# Nanobody variants against 5-hydroxyisourate hydrolase

Target, a bacterial 5-hydroxyisourate hydrolase: MPAKLSTHVLDTMHGRPAAGVALSLYRLDAAPDAWCLLVQTTTNADGRTDAPLLVADALLAGVYEIRFQIGAYFAALGVTSPTPDAPAFLDEVPIRFGISDPTAAYHVPLLATPWSYGTYRGS

Starting nanobody, numbered sequentially rather than by an antibody scheme: QLQLVESGGGLVQAGGSLRLSCTASGSAFAMGWFRQGPGKEREFVAVIIVPGGPAMYVDSVKGRFTISRDNAKNTLYLQMNSLKSEDTAVYYCAAFSLDPESPEIYWGKGTRVTVSS

The two are predicted to dock like this:
């Protein structure tokens, strides 16, 4: 298995891939509370990214966080109508995880509704 | 190829109850129920990731419907109580795959539920 980090977003409310979800990948710097932005991208028609978030030597041991813009996704579908006075229940959804073996493949998907989410490590 | 077979649909009076079952040919990360009413798009009803874990429901069925799964039998259930005419639909079992190289969602053929008033 080539070393890589990938993700996948499923719109559980509509039973389909979540296309057009903005997301960012960060890695925790050695300094406390310092996050290094590694990737900014969007999901494609299949709810995946066109390339893995990290491959090969870019994959390092460390603590990572993927930040998914779920509120914007559902707002664009007309499911929610956030305003400055009434924010969406879920907006930015962070998934923090650790990688100890940088030679492995990691798949960190997200299943989301406007009110709940779940994740799991796949490979 | 994961196969899903629903059962338990039928005709029931408003206020009545039905229990749907869905047997999967293998294991899946998460399973759920969707429904499609006459002339409508398919809509989410409920999903559960792990047996005994938290479930997500569409607001219109909360307190009336209960989803559960039995991983030993690869079976998903939907207990539907206090049924309303608006619950009339074909109910589809769904299984969500986390394999990055496989289809994301597998669907059953559906089981029909008709709620008469």
């Amino acid at each position: 298995m080539p070393a890589k980090l990938s993700t996948h977003v499923l719109d559980t409310m509509h039973g389909r891939p979540a296309a057009g979800v903005a997301l960012s990948l960060y890695r925790l710097d050695a300094a406390p509370d310092a996050w290094c932005l590694l990737v900014q991208t969007t999901t494609n028609a299949d709810g995946r990214t066109d390339a893995p978030l990290l491959v090969a030597d870019a994959l390092l041991a460390g603590v990572y966080e993927i930040r998914f813009q779920i509120g914007a996704y559902f707002a664009a579908l007309g499911v929610t109508s956030p305003t400055p006075d009434a924010p969406a229940f879920l907006d930015e959804v962070p998934i923090r995880f650790g990688i100890s073996d940088p030679t492995a493949a990691y798949h960190v998907p997200l299943l989301a509704t406007p009110w709940s989410y779940g994740t799991y490590r796949g490979s | 190829q994961l196969q899903l077979v629903e059962s338990g649909g039928g005709l029931v009076q408003a206020g009545g109850s039905l229990r749907l079952s869905c047997t999967a040919s293998g294991s899946a990360f998460a399973m759920g129920w969707f429904r499609q009413g006459p002339g409508k798009e398919r809509e989410f009803v409920a999903v559960i990731i792990v047996p005994g874990g938290p479930a997500m429901y569409v607001d219109s069925v909360k307190g009336r419907f209960t989803i559960s799964r039995d991983n030993a039998k690869n079976t998903l259930y939907l207990q539907m109580n206090s049924l309303k005419s608006e619950d009339t639909a074909v109910y589809y079992c769904a299984a969500f795959s986390l394999d990055p190289e496989s289809p994301e969602i597998y669907w059953g053929k559906g089981t029909r539920v008709t709620v008469s008033s």

All structures and binding effects described here were computed, not measured.

## The target's R48 loop and C-terminal strand

The first mutant carried E104Q in the binder's CDR3, and in the prediction it seemed to hurt binding. E104 had lain against target H8, L10 and P17 and formed a salt bridge with R48, despite the like charge of D46 nearby. Glutamine has a similar shape but no charge, so losing the salt bridge may have outweighed any relief from repulsion, although the mutant could not be placed reliably on the target. The starting design remained the reference, meaning the best design so far, on which each mutant was built and against which it was judged.

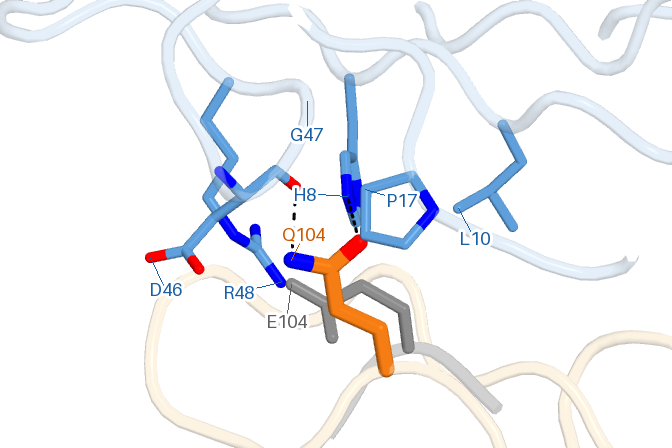
E104Q, with the old side chain in gray, the new one in orange, and target H8, L10, P17, D46, G47 and R48 in blue. Throughout, dashed lines are the polar contacts of just the one model drawn; the discussion ignores those that don't recur across predictions.

Following I49N in CDR2, predicted binding was essentially unaltered. I49 had only grazed target G118, whereas the asparagine hydrogen-bonded to target T12 and S116. Binder V47 lost its contact with T12, which may have offset the new bonds. The change was not kept.

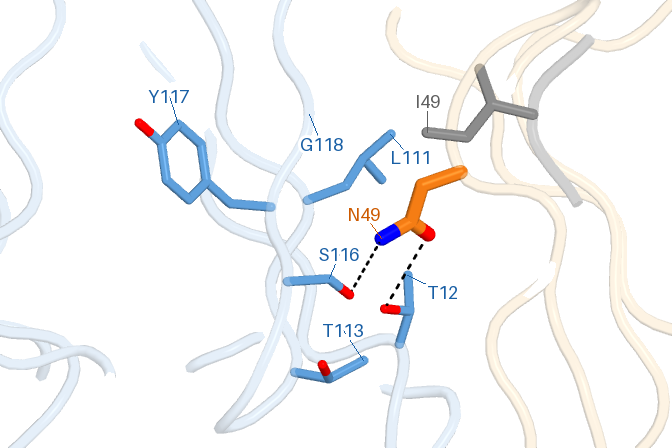
I49N near target T12, L111, T113 and S116 to G118, with the old binder laid onto the new pose.

Introducing F29D in CDR1 together with P103S in CDR3 was predicted to raise binding greatly. F29 had rested on target L111 and Y120; the smaller aspartate left L111 but stayed against Y120 and hydrogen-bonded to it. P103 had made no stable contact, and the serine only brushed target H8, D46 and R48.

The binder also shifted, bringing its F44 onto target T113 and its I49 onto G118 and Y120, while its F96 left L111 and its E104 left H8 and L10. A polar partner for the tyrosine and a loop freed from proline could both have contributed, but neither change was tested alone. This mutant became the reference.

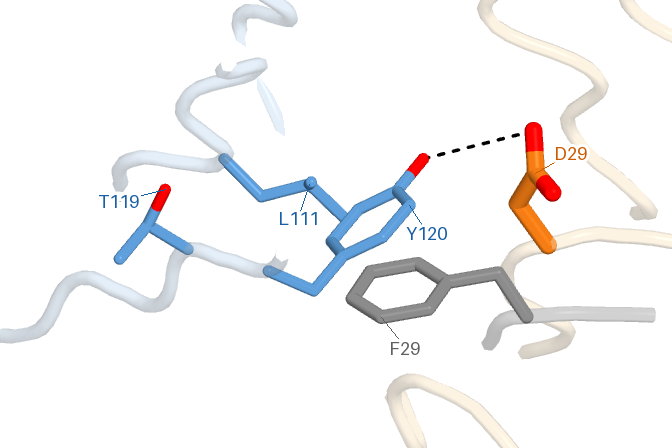
F29D beside target L111, T119 and Y120.

## The flanks of CDR3 and the other binder loops

For I105W, late in CDR3, the computed binding was weaker. I105 had sat against target R16 and P17. The tryptophan lay on G15 and R16 and hydrogen-bonded to the G15 backbone, and binder F96 gained contact with target H8. Apart from the departure from P17, little in these contacts explained the decline. I105 stayed.

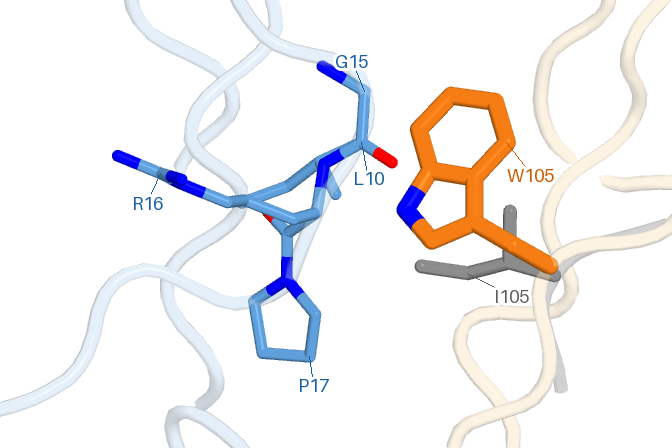
I105W beside target L10, G15, R16 and P17.

With M56W, just after CDR2, modelled target engagement was sharply reduced relative to the reference. M56 had touched target T12, S116 and Y117, while the tryptophan lay against W115 and S116 and hydrogen-bonded to the latter. Binder V47 came off target T12, and binder I49 off G118, suggesting that the rigid ring disturbed neighbours that a flexible methionine had accommodated. M56 was retained.

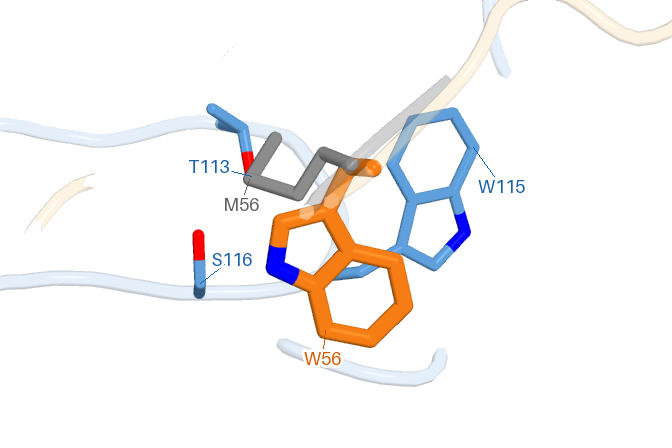
M56W near target T113, W115 and S116, with the old binder laid onto the new pose.

D29Y seemed to hurt predicted binding and was set aside. The aspartate had both touched and hydrogen-bonded to target Y120, but the tyrosine found no lasting contact. A large aromatic ring apparently could not take the place of the short polar side chain.

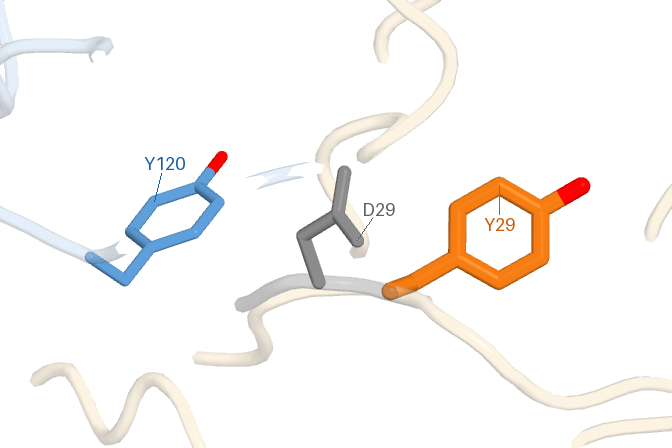
D29Y with target Y120.

Following S102V in CDR3, computed binding stayed about the same. The serine had only skimmed target H8 and R48, and the valine skimmed R48 alone, although binder S103 gained a hydrogen bond to that arginine. The side chain at 102 probably contributed little, and the reference stood.

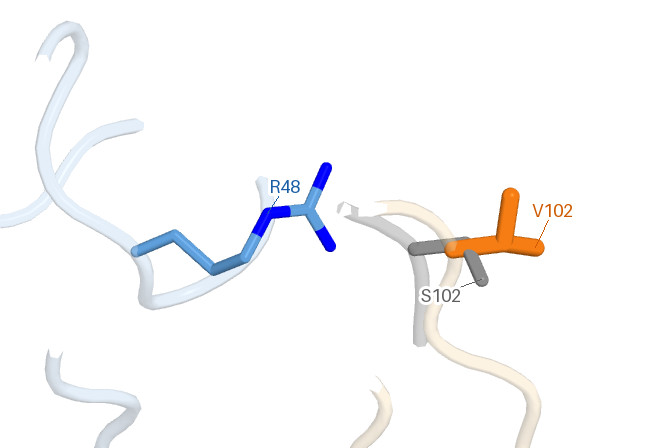
S102V with target R48.

Introducing G52T in CDR2 was predicted to raise binding. Neither glycine nor threonine made a stable contact with the target. Elsewhere, binder V47 took over from I49 against target L111, and the backbone of binder S103 gained a hydrogen bond to target D46. Any benefit was presumably indirect, perhaps because threonine restricted the shape of the loop. G52T was carried forward in the new reference.

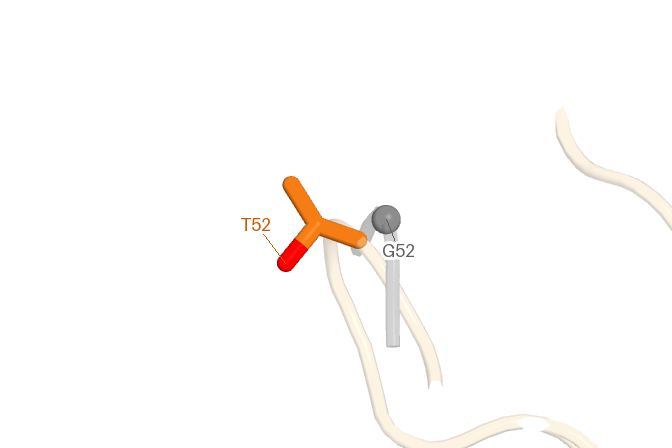
G52T, with no target residue near enough to be drawn.

## Contacts around target H8, P17 and Y120

For L98S in CDR3, the computed binding was far weaker. L98 had nestled among target H8, L10, P109 and L111, with its backbone hydrogen-bonded to H107, and the serine held none of these contacts. Binder V47 also lost target L111, F96 lost G15, and D99 lost its backbone bond to H8. New contacts from binder S102 to target R48 and from S103 to D46 did not compensate. Serine was probably too small and polar for this largely hydrophobic patch, and L98 stayed.

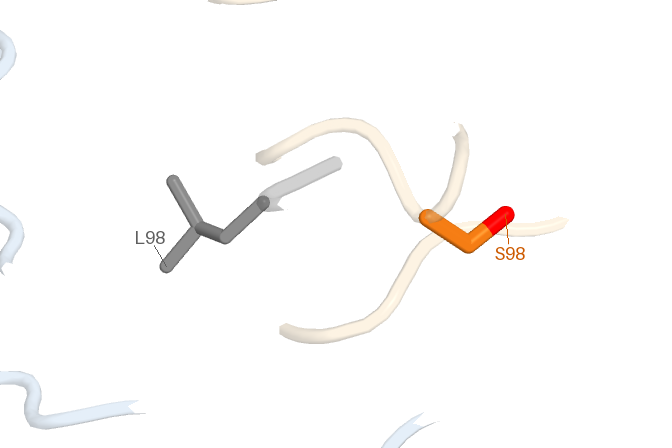
L98S, with the old binder laid onto the new pose and no target residue near enough to be drawn.

With D29V, predicted engagement fell far below that of the reference. Valine lay against target Y120 just as aspartate had, so the local contact did not explain the drop. Further away, binder V47, F96 and D99 lost their respective contacts with target L111, G15 and H8, while binder L98 reached Y120, the D99 backbone bonded to R48, and S103 bonded to H8. Position 29 may therefore have influenced how the whole binder sat. The aspartate was kept.

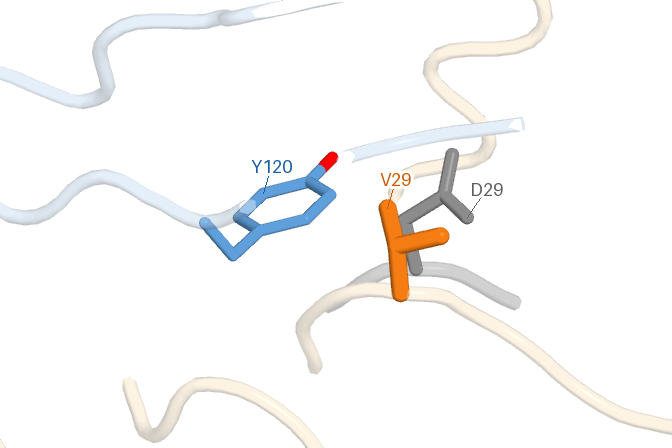
D29V with target Y120.

I105Y seemed not to matter for predicted binding. Tyrosine preserved the isoleucine's contacts with target R16 and P17 and added L10 and G15. However, binder L98 left target P109, and S103 lost its backbone bond to target D46. The gains and losses may have cancelled, and the reference was unchanged.

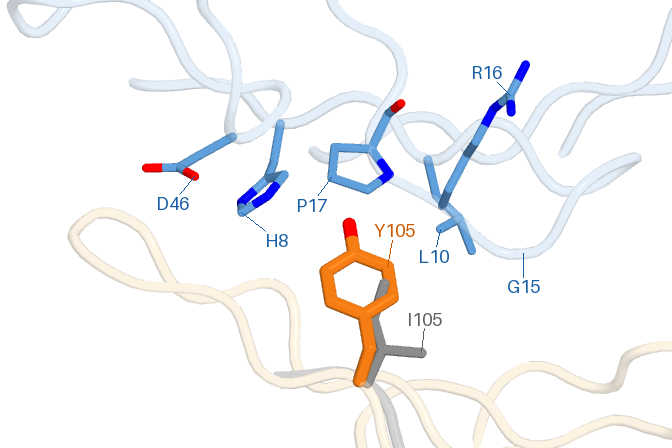
I105Y among target H8, L10, G15, R16, P17 and D46.

Following D99T in CDR3, predicted binding was enhanced. Both residues hydrogen-bonded to target H8 through the backbone. Binder E101 gained a backbone bond to target R48, while binder L98 and P100 lost contact with L111 and S123, respectively. Replacing a charge with a neutral, branched side chain may have settled the loop against R48, though the contacts offered only a partial explanation. This mutant became the reference.

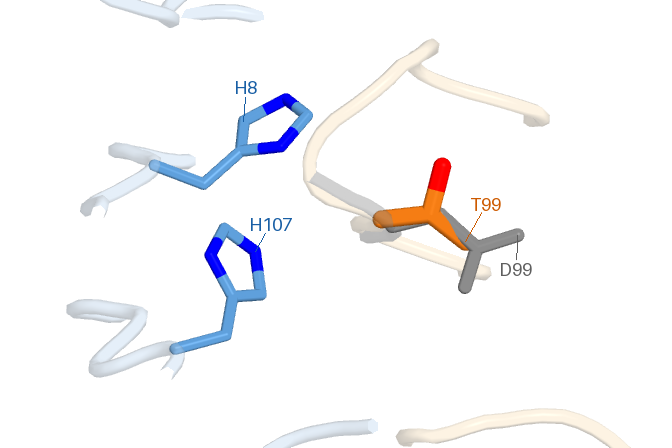
D99T beside target H8 and H107.

## The strand surface around target P109 and L111

Introducing V47L, just before CDR2, together with I105T was predicted to leave binding intact. Leucine touched target T12 and L111 as valine had, whereas threonine exchanged the isoleucine's hold on R16 and P17 for glancing contact with G15 and P17. Binder I49 and L98 gained target L111, and P100 regained S123. Against that, binder D29 lost target Y120, L98 lost P109, and S103 lost its backbone bond to D46. The separate effects of the changes were unresolved, and neither was kept.

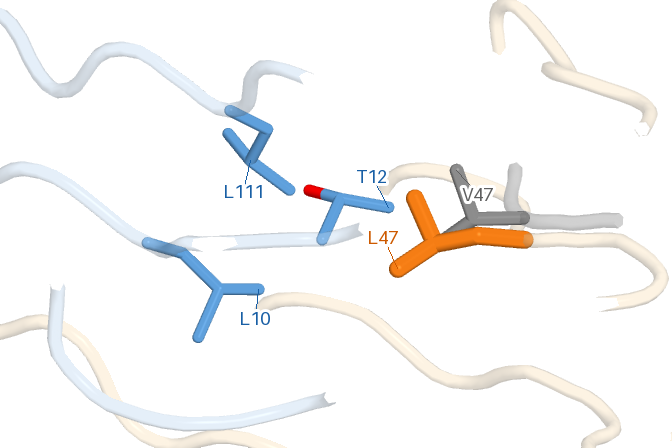
V47L beside target L10, T12 and L111.

For I49L combined with P100G in CDR3, the computed binding was much weaker. I49 had lain along target G118, T119 and Y120, while leucine met L111 and Y120. Glycine kept the proline's backbone bond to target R48 but not its contact with H107, and the backbone bonds from binder T99 to target H8 and from S103 to D46 disappeared. A poorer fit at 49, a floppier CDR3 or both could have been responsible. The reference stood.

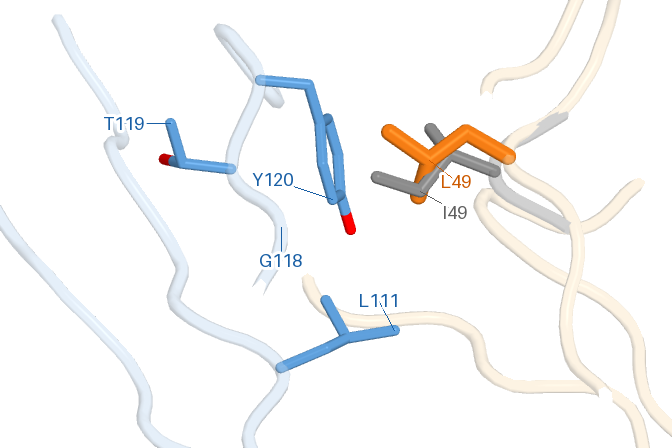
I49L beside target L111, G118, T119 and Y120.

With M56Y and L98Y together, modelled engagement was greatly reduced relative to the reference. M56 had covered target L111, S116 and Y117, and L98 had fitted against H8, L10 and P109 with a backbone bond to H107. The mutant gave no dependable binding arrangement, so its contacts were unknown. Either ring may have been too bulky for its site, and both changes were dropped.

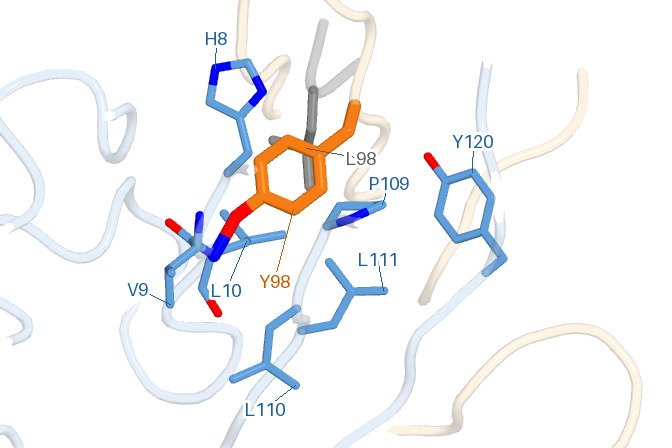
L98Y among target H8, V9, L10, P109, L110, L111 and Y120.

L98K seemed to hurt predicted binding severely. Whereas leucine had been seated on target H8, L10 and P109, the position of the lysine mutant on the target was uncertain. Burying a charge in that patch would probably be costly, and the result agreed with the serine and tyrosine mutants in suggesting a need for a nonpolar side chain of about leucine's size. L98 was retained.

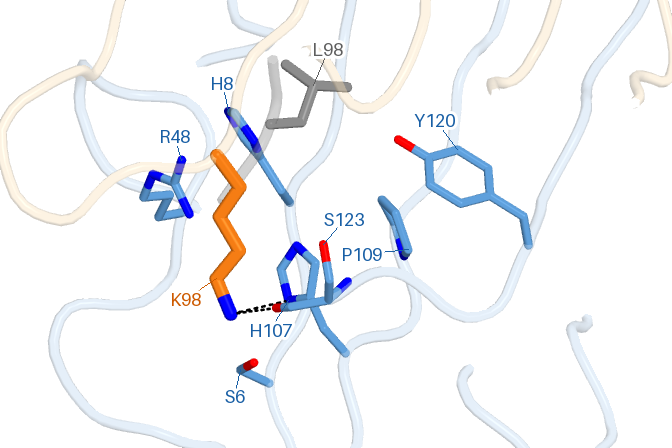
L98K among target S6, H8, R48, H107, P109, Y120 and S123.

Following D29F and M56G together, predicted binding was strongly reduced. D29 had rested on target Y120 and M56 on L111, S116 and Y117, but the mutant's placement was too doubtful to assign new contacts. Glycine removed a packing side chain, and phenylalanine put a ring where tyrosine had already fared poorly, so either change might have contributed. Neither was adopted.

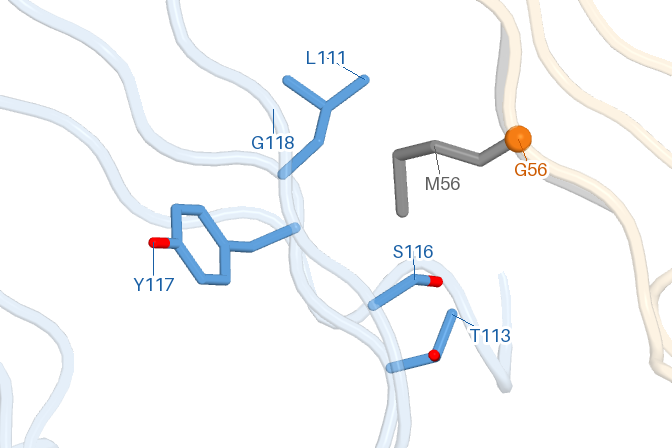
M56G near target L111, T113 and S116 to G118, with the mutant laid onto the earlier design's pose.

## The whole interface

The best design overall carried F29D, G52T, D99T and P103S. It was predicted to bind far better than the start, and its interface was modelled with confidence.

Its sequence: QLQLVESGGGLVQAGGSLRLSCTASGSADAMGWFRQGPGKEREFVAVIIVPTGPAMYVDSVKGRFTISRDNAKNTLYLQMNSLKSEDTAVYYCAAFSLTPESSEIYWGKGTRVTVSS

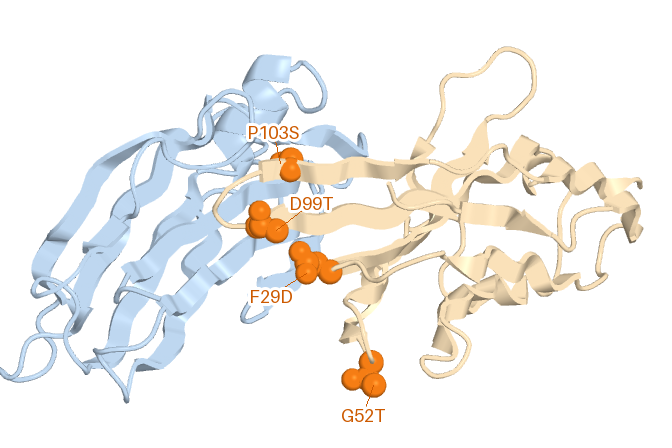
The final complex, with the target in pale blue, the binder in pale orange, and side chains that differ from the start as orange spheres.

The predictions favored a binder that laid medium-sized nonpolar side chains across the target's strands. The clearest case was binder L98, on target H8, L10 and P109. Binder M56 covered target L111, S116 and Y117, I49 followed G118 to Y120, and V47 touched T12 and L111. The binder's aromatic F34, F44, F96 and W107 added packing around target L10 to G15, but were never varied.

Around this core, the predictions favored a short acidic residue at binder position 29, beside target Y120, and threonine at 52 and 99, where the benefit appeared indirect. CDR3 supplied hydrogen bonds from the backbone of T99 to target H8, from the backbones of P100 and E101 to R48, and from the small polar S103 to H8 and D46. Glutamate was preferred to glutamine at binder position 104, although this was tested only in the starting design.

The predictions argued against serine or lysine at binder position 98, tyrosine or valine at 29, and tryptophan at 56 or 105. Tyrosine at 56 or 98, glycine at 56 or 100, and leucine at 49 were also suspect, but appeared only in paired changes. Valine at 102 and tyrosine at 105 were tolerated without gain. A larger side chain or an extra hydrogen bond was not enough in itself to improve predicted binding.